User: The target is an aminotransferase class III-fold pyridoxal phosphate-dependent enzyme from a Gammaproteobacteria bacterium.

Target sequence: MFERTLEIEPIFQEKIHSLKGENQIIDIRNIGLMGAVHFGSNGKTATEMSSSVFKHCYENDVLVRFSGEFIVLSPALIVQEEEIDRIIETIREGIQANS

Starting antibody Fv, numbered sequentially along the heavy (H:) and light (L:) chains: VH: QVQLQESGPGLVAPSQSLSITCTVSGFTLRYKIDNWVRQPPGKGLEWLGMINEGGTTSYNSALKSRLSISKDNSKSQVFLKMNSLHTDDTARYYCARPKGYQPAYWGQGTTVTVSS VL: DIVLTQSPASLSASVGETVTITCRASGNIGDSLAWYQQKQGKSPQLLVYYAFHLMDGVPSRFSGSGSGTQYSLKINSLQPDDFGSYYCQHEEDFIWTFGGGTKLEIK

Co-folded model of the target and the binder:
Amino acid sequence: MFERTLEIEPIFQEKIHSLKGENQIIDIRNIGLMGAVHFGSNGKTATEMSSSVFKHCYENDVLVRFSGEFIVLSPALIVQEEEIDRIIETIREGIQANS
Amino acid sequence: QVQLQESGPGLVAPSQSLSITCTVSGFTLRYKIDNWVRQPPGKGLEWLGMINEGGTTSYNSALKSRLSISKDNSKSQVFLKMNSLHTDDTARYYCARPKGYQPAYWGQGTTVTVSS
Amino acid sequence: DIVLTQSPASLSASVGETVTITCRASGNIGDSLAWYQQKQGKSPQLLVYYAFHLMDGVPSRFSGSGSGTQYSLKINSLQPDDFGSYYCQHEEDFIWTFGGGTKLEIK
């Protein structure tokens, strides 16, 4: 439903940007339900960090994409707030486990 | 553990319809995206289509006019229907689920022979 | 639509050798590539996801490499159990595309 998409977008925006300040993050962006977390280098290279976070998400059945220095999120059209929370918290855990 | 089991007719005549059922057990509730893939004898793998938890479908564009994927969540079953069968549709038919974006959980497959 | 071209179509090698199978994509696939092993009469088994990551339980003698449009699966110290067919696979927008396969025969 079009209205449900509009209700979820502000929630997704708030939650993806809640990653601000986690280790090696240099930028966070979203357009609607598409989001990206951009890593810089600090100890690990940016690509090593993004790859490690991707692997962590994969092992925990969290659906994200990895592209160079980025973790990219494109949640399914029918996504609930609980699924967004799980995705974001799994990314946070992956960053922390690889810091 | 996720387990997938296909059940189909075995032998079907040309011009008839094919119906195959996939029964899914032991799955987690994450990423309930059910896919169908076929493999003709001695040949490679061909993706047929998918259905997600909400019932949205996507199909192989070359076969779309003949395919229908549906499901019954209460019975953990996914259905493939293919109309207007030809002998070229002879294949082993698999249901599969992804881990992440990649097919990781496969049934054993069921062989369907299209012959008069 | 992305087309995956595998080479070689078939390959014979001895136990202990190192072999490499390649997969070329018709356009940039951004490392969204997986490798599968299929033994005769069995379902495909995922070996490598996202070009480089081994599935749990896959021996470290398997490795994936590549970027852009050119990807490879390398098998070091070939074992008799490695006989079978190998497929590359790309995912884009929940659509699965498979390569034509490579049949690996152990001499």
């Amino acid at each position: 439903m079009f209205e449900r998409t509009l209700e979820i977008e502000p929630i997704f925006q708030e939650k993806i940007h809640s990653l601000k300040g986690e280790n090696q993050i240099i930028d966070i962006r979203n357009i609607g339900l598409m989001g990206a977390v951009h890593f810089g280098s600090n100890g690990k290279t940016a690509t090593e960090m993004s790859s490690s976070v991707f692997k962590h998400c994969y092992e925990n059945d969290v659906l994200v994409r990895f592209s160079g220095e980025f973790i990219v999120l494109s949640p399914a059209l029918i996504v609930q707030e609980e699924e967004i929370d799980r995705i974001i918290e799994t990314i946070r855990e992956g960053i922390q486990a690889n810091s | 553990q996720v387990q997938l089991q296909e059940s189909g007719p075995g032998l079907v005549a040309p011009s008839q319809s094919l119906s195959i059922t996939c029964t899914v057990s032991g799955f987690t509730l994450r990423y309930k995206i059910d896919n169908w893939v076929r493999q003709p004898p001695g040949k490679g793998l061909e993706w047929l289509g998918m259905i997600n938890e909400g019932g949205t479908t996507s199909y192989n564009s070359a076969l779309k006019s003949r395919l229908s994927i549906s499901k019954d969540n209460s019975k953990s079953q996914v259905f493939l229907k293919m109309n207007s069968l030809h002998t070229d549709d002879t294949a082993r038919y698999y249901c599969a689920r992804p881990k992440g974006y990649q097919p990781a959980y496969w049934g054993q497959g069921t062989t369907v022979t299209v012959s008069s | 639509d992305i087309v995956l071209t595998q080479s070689p179509a078939s390959l014979s090698a001895s136990v202990g050798e190192t072999v490499t199978i390649t997969c070329r994509a018709s356009g940039n696939i951004g490392d969204s590539l997986a490798w599968y092993q299929q033994k005769q009469g069995k379902s495909p088994q995922l070996l490598v996801y996202y070009a480089f990551h081994l599935m749990d339980g896959v021996p470290s003698r398997f490795s994936g490499s590549g970027s852009g449009t050119q990807y490879s699966l390398k098998i070091n110290s070939l074992q008799p159990d490695d006989f079978g067919s190998y497929y590359c696979q790309h995912e884009e927008d929940f659509i699965w595309t498979f390569g034509g396969g490579t049949k690996l025969e152990i001499k």

All structures and outcomes here come from computational prediction and scoring of the interface, not from measurement.

What does L:Leu33Val do?

Expert: It scores above the starting antibody and becomes the working design. Neither leucine nor valine at this CDR-L1 position makes steady contact with the target, so the contacts leave the gain unexplained.

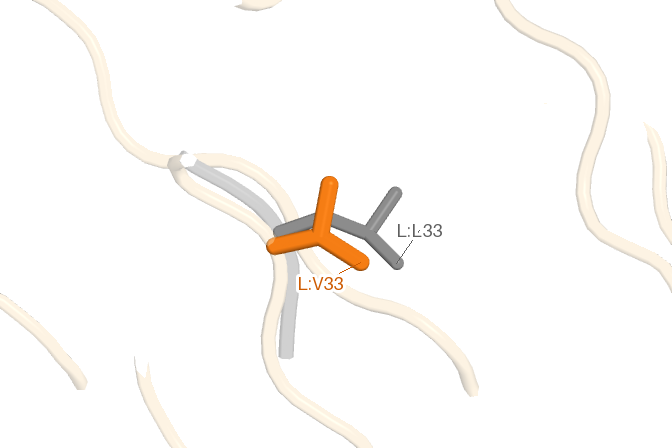
L:Leu33Val, with the old side chain gray and the new one orange; target residues, blue in these close-ups, are too distant to appear. Throughout, dashed lines are the polar contacts of just the one model drawn; the text goes by what most predictions agree on, which may be fewer bonds.

User: What about H:Arg30Asp, H:Lys99Tyr and L:Ser32Asp together?

Expert: This mutant is inferior by the score and is dropped. In CDR-H1, Asp30 leaves the target's like-charged Arg86 and only grazes its Asp61. In CDR-H3, Tyr99 lies against the target's Phe54 and Tyr58 but lacks lysine's hydrogen bond to the Tyr58 backbone. L:Asp32 gains a salt bridge to the target's Arg65.

The pose also shifts, separating L:Tyr49 from Tyr58 and L:Tyr50 from Phe54. Those losses may outweigh the new contacts, though no single mutation can be blamed.

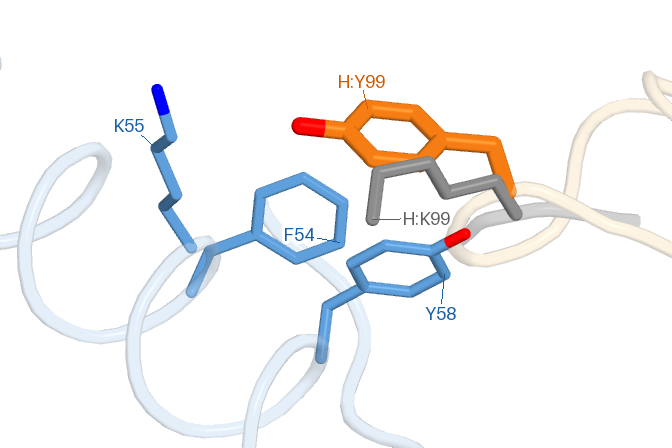
H:Lys99Tyr near the target's Phe54, Lys55 and Tyr58, with the old binder laid onto the new pose.

User: How do H:Asn52Tyr, H:Gly100Phe and L:Tyr49Ile fare?

Expert: They score far below the working design, with no reliable pose. Previously, H:Asn52 had no steady contact, H:Gly100 brushed the target's Tyr58 and Leu63, and the framework residue L:Tyr49 rested against its Phe54 and Tyr58. Crowding at the glycine or loss of aromatic packing could be responsible.

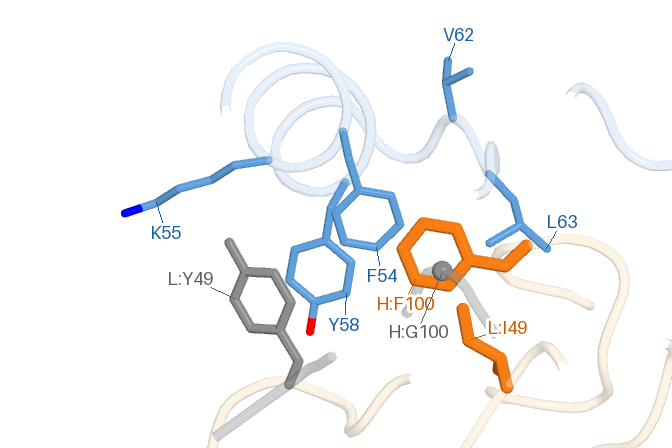
H:Gly100Phe and L:Tyr49Ile near the target's Phe54, Tyr58 and Leu63.

User: And H:Tyr101Val?

Expert: It is predicted to be severely damaging, leaving the complex without a dependable pose. This CDR-H3 tyrosine lies against Leu63 and Arg65 of the target, and valine is probably too short to cover that surface.

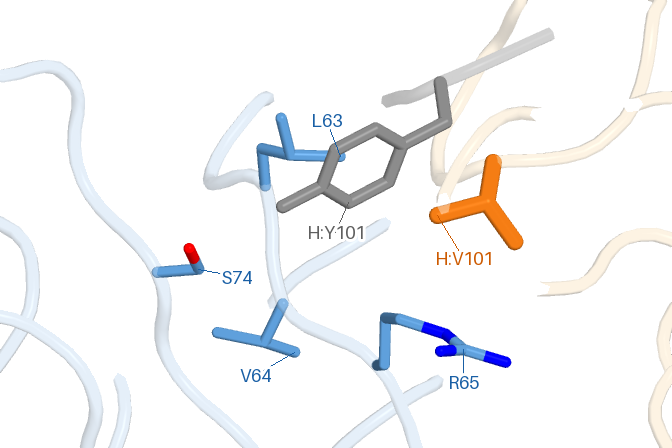
H:Tyr101Val beside the target's Leu63, Val64 and Arg65.

User: What happens with L:Glu91Lys?

Expert: The mutant is far inferior by the score, and its placement is uncertain. The CDR-L3 glutamate forms a salt bridge with the target's Arg65, so lysine would replace an attraction with a likely repulsion.

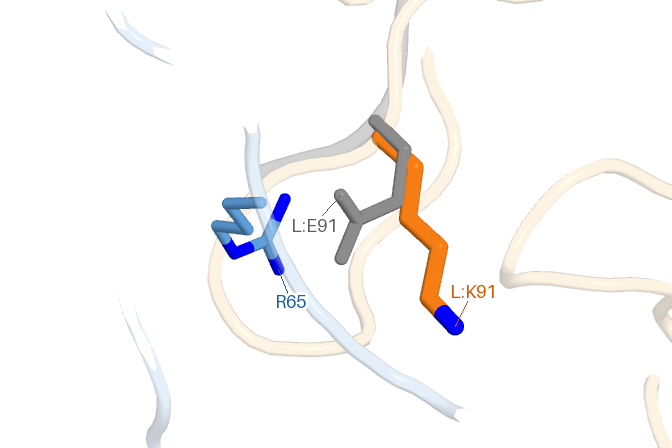
L:Glu91Lys and the target's Arg65, with the mutant laid onto the earlier pose.

User: What about combining H:Asn52Asp, H:Gly54Phe and L:Ser32Asn?

Expert: The combination scores far below the working design and yields no trustworthy pose. H:Asn52 and L:Ser32 had no steady contacts, while H:Gly54 in CDR-H2 just reached the target's Ile78. A bulky ring might not fit there, but this mutant cannot single out a cause.

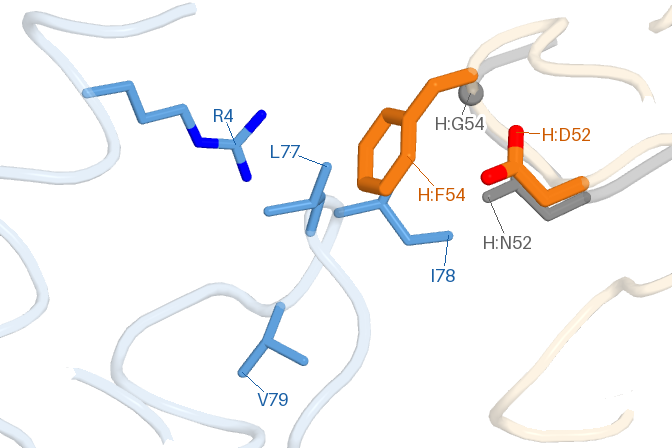
H:Gly54Phe and H:Asn52Asp near the target's Leu77, Ile78 and Val79, with the mutant laid onto the earlier pose.

User: And H:Asn52Asp alone?

Expert: It is predicted to be tolerated, scoring about level with the working design, which stays unchanged. Neither side chain steadily touches the target. The previous loss therefore probably involves H:Gly54Phe, L:Ser32Asn or the combination.

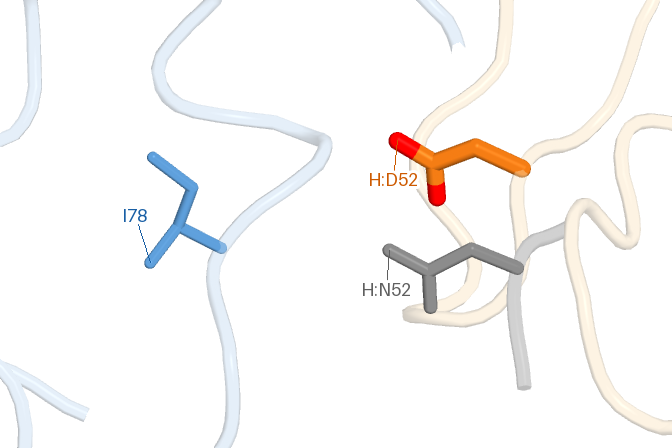
H:Asn52Asp with the target's Ile78.

User: What does L:Tyr50Ile do?

Expert: It is predicted to be highly damaging, and no convincing pose emerges. This CDR-L2 tyrosine nestles against the target's Phe54 and Phe66 and hydrogen-bonds to the Phe66 backbone. Isoleucine has neither a flat ring nor a hydroxyl, which suggests that hydrophobicity alone is insufficient here.

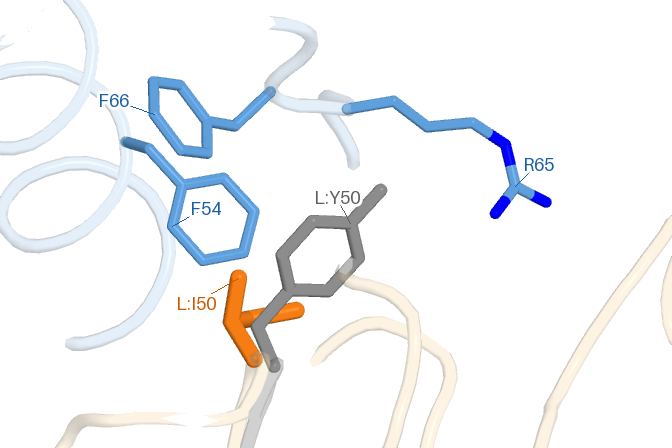
L:Tyr50Ile by the target's Phe54, Arg65 and Phe66, with the mutant laid onto the earlier pose.

User: How does L:Glu91Ala compare?

Expert: It scores far below the working design. The salt bridge to the target's Arg65 disappears, and alanine makes no steady contact in its place. Since even a neutral residue is costly, the charge pair itself seems to matter.

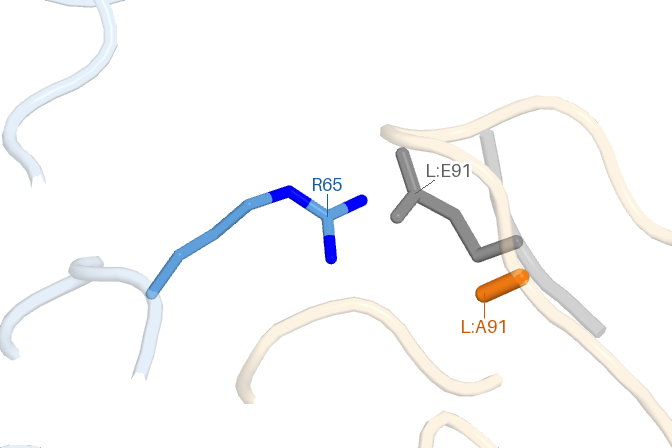
L:Glu91Ala opposite the target's Arg65.

User: What about L:His53Phe?

Expert: This mutant is superior by the score and becomes the working design. The CDR-L2 histidine leaned on the target's Lys55, and phenylalanine keeps that contact while adding Phe54 and Phe66. A larger, less polar ring plausibly suits this aromatic patch between helix and strand.

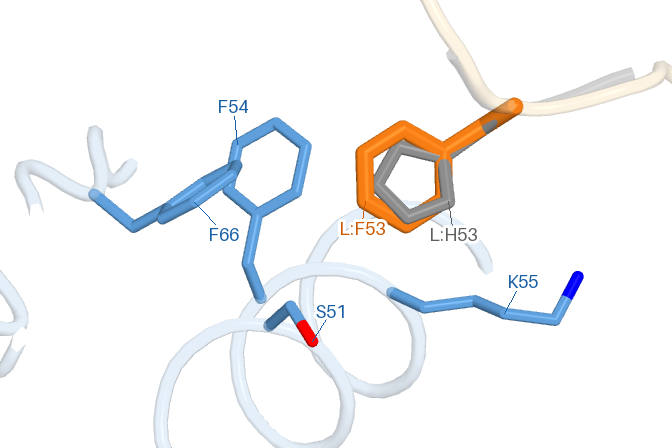
L:His53Phe among the target's Ser51, Phe54, Lys55 and Phe66.

User: How do H:Tyr31Ser, L:Phe53Leu and L:Met55Phe fare?

Expert: Together they are predicted to be damaging and are not kept. In CDR-H1, Ser31 loses the tyrosine's contact with the target's Leu63. L:Leu53 still meets the target's Phe54 and Lys55 but misses Phe66, while L:Phe55 lies against its Tyr58 as methionine did. Reduced packing by the two smaller side chains is a plausible cause.

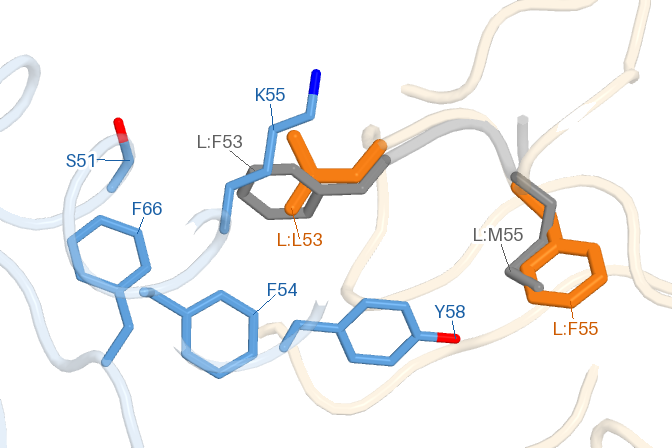
L:Phe53Leu and L:Met55Phe near the target's Phe54, Lys55, Tyr58 and Phe66.

User: What about L:Phe52Gln, L:Met55Glu and L:Phe94Trp?

Expert: The mutant scores above the working design, and all three mutations are carried forward. In CDR-L2, Gln52 skims the target's Ser51 and Phe66, where phenylalanine had no steady contact, and Glu55 trades packing against its Tyr58 for a hydrogen bond. In CDR-L3, Trp94 keeps the contact with the target's Leu63 but gives up Leu77.

Elsewhere, H:Tyr101 gains the target's Val64 and L:Tyr50 its Arg65, while H:Lys99 loses its salt bridge to Asp61 and its hydrogen bond to the Tyr58 backbone. The new contacts may outweigh the lost ones, but the credit belongs to the whole set.

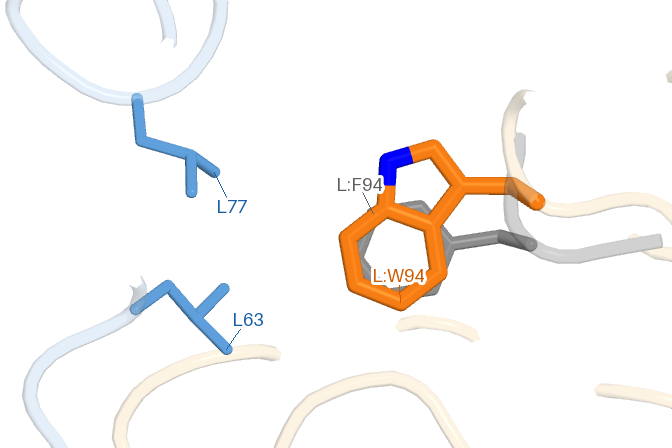
L:Phe94Trp beside the target's Leu63 and Leu77.

User: And H:Tyr31Lys, H:Tyr101Leu and L:Phe53Tyr?

Expert: By the score, this mutant is far inferior. H:Lys31 loses the tyrosine's packing against the target's Leu63 and its hydrogen bonds to Glu83 and Arg86. H:Leu101 retains Leu63 but not Val64 or Arg65, and L:Tyr53 retains Phe54 and Phe66 but not Ser51 or Lys55.

H:Arg30 also moves from the target's Glu83 and Arg86 to Asp61, and the L:Glu91 salt bridge breaks. The damage appears to be spread across the interface.

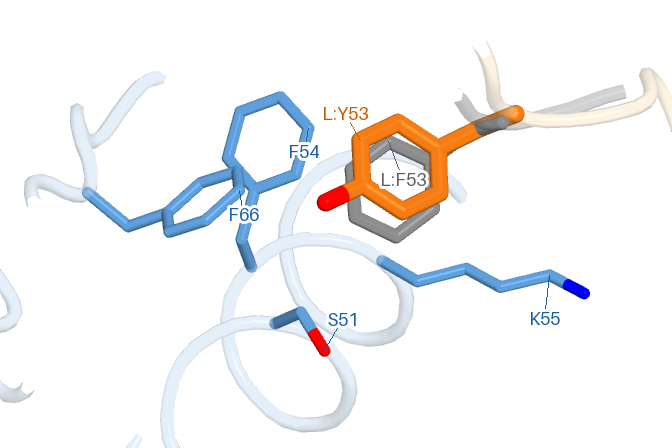
L:Phe53Tyr among the target's Ser51, Phe54, Lys55 and Phe66.

User: What does H:Lys99Arg do?

Expert: It is predicted to be tolerated, with about the same score, and is not adopted. Arginine keeps the packing against the target's Tyr58 and adds a salt bridge to Asp61. However, H:Tyr31 loses its hydrogen bonds to Glu83 and Arg86, and L:Asp56 approaches the target's like-charged Glu59. These effects may cancel.

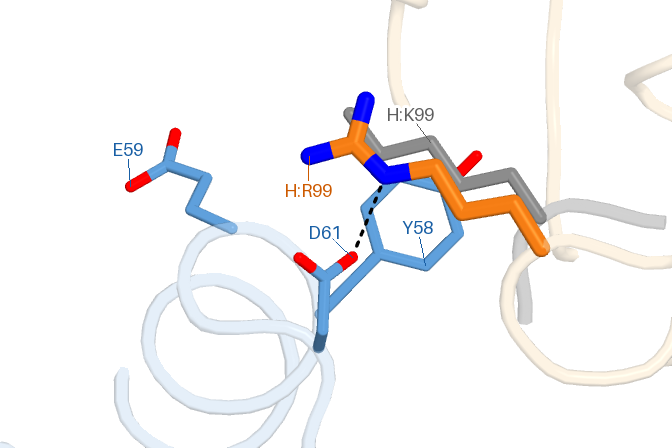
H:Lys99Arg near the target's Tyr58, Glu59 and Asp61.

User: And L:Glu91Thr?

Expert: It scores below the working design, so glutamate stays. Threonine makes no steady contact, forfeiting the salt bridge to the target's Arg65. H:Tyr31 also loses its hydrogen bonds, and H:Tyr101 its contact with the target's Val64. As with lysine and alanine, the missing negative charge is the likely problem.

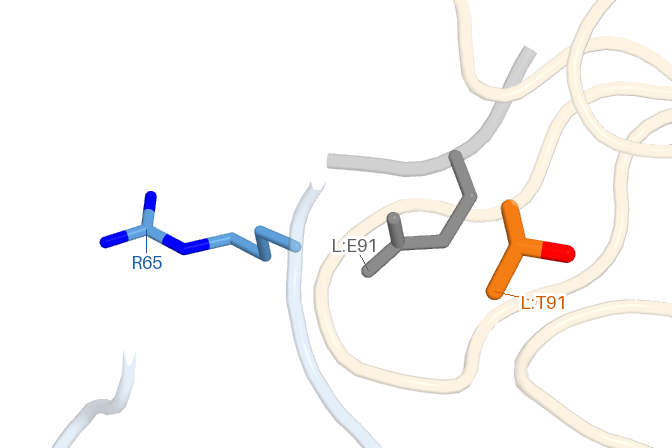
L:Glu91Thr opposite the target's Arg65.

User: Which design is best overall?

Expert: The one carrying L:Leu33Val, L:Phe52Gln, L:His53Phe, L:Met55Glu and L:Phe94Trp, with the heavy chain unchanged. It scores far above the start and has a confidently predicted interface.

Final sequence: VH: QVQLQESGPGLVAPSQSLSITCTVSGFTLRYKIDNWVRQPPGKGLEWLGMINEGGTTSYNSALKSRLSISKDNSKSQVFLKMNSLHTDDTARYYCARPKGYQPAYWGQGTTVTVSS VL: DIVLTQSPASLSASVGETVTITCRASGNIGDSVAWYQQKQGKSPQLLVYYAQFLEDGVPSRFSGSGSGTQYSLKINSLQPDDFGSYYCQHEEDWIWTFGGGTKLEIK

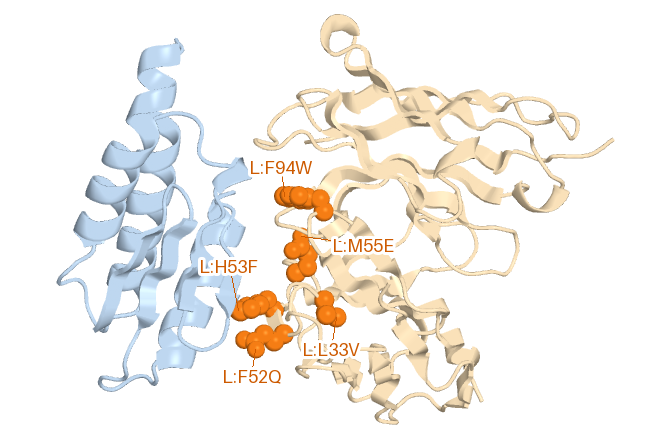
The final complex, with the target pale blue, the binder pale orange and the side chains that differ from the start as orange spheres.

User: What does this target want from a binder?

Expert: The predictions favor aromatic rings over its Phe54, Tyr58 and Phe66, supplied by L:Tyr49, L:Tyr50 and L:Phe53. They also favor glutamate at L:91 facing its Arg65, and tyrosine at H:101 spanning Leu63 to Arg65.

Around that core, H:Tyr31 and L:Trp94 cover the target's Leu63, H:Arg30 and H:Tyr31 make polar contacts with its Glu83, and L:Glu55 hydrogen-bonds to its Tyr58, although these roles are not tested individually. Either lysine or arginine suits H:99.

The predictions argue against removing or reversing the charge at L:91, and against replacing L:Tyr50 or H:Tyr101 with smaller aliphatic residues. Bulky replacements for H:Gly54 and H:Gly100 also look risky, though that evidence comes only from combined mutations.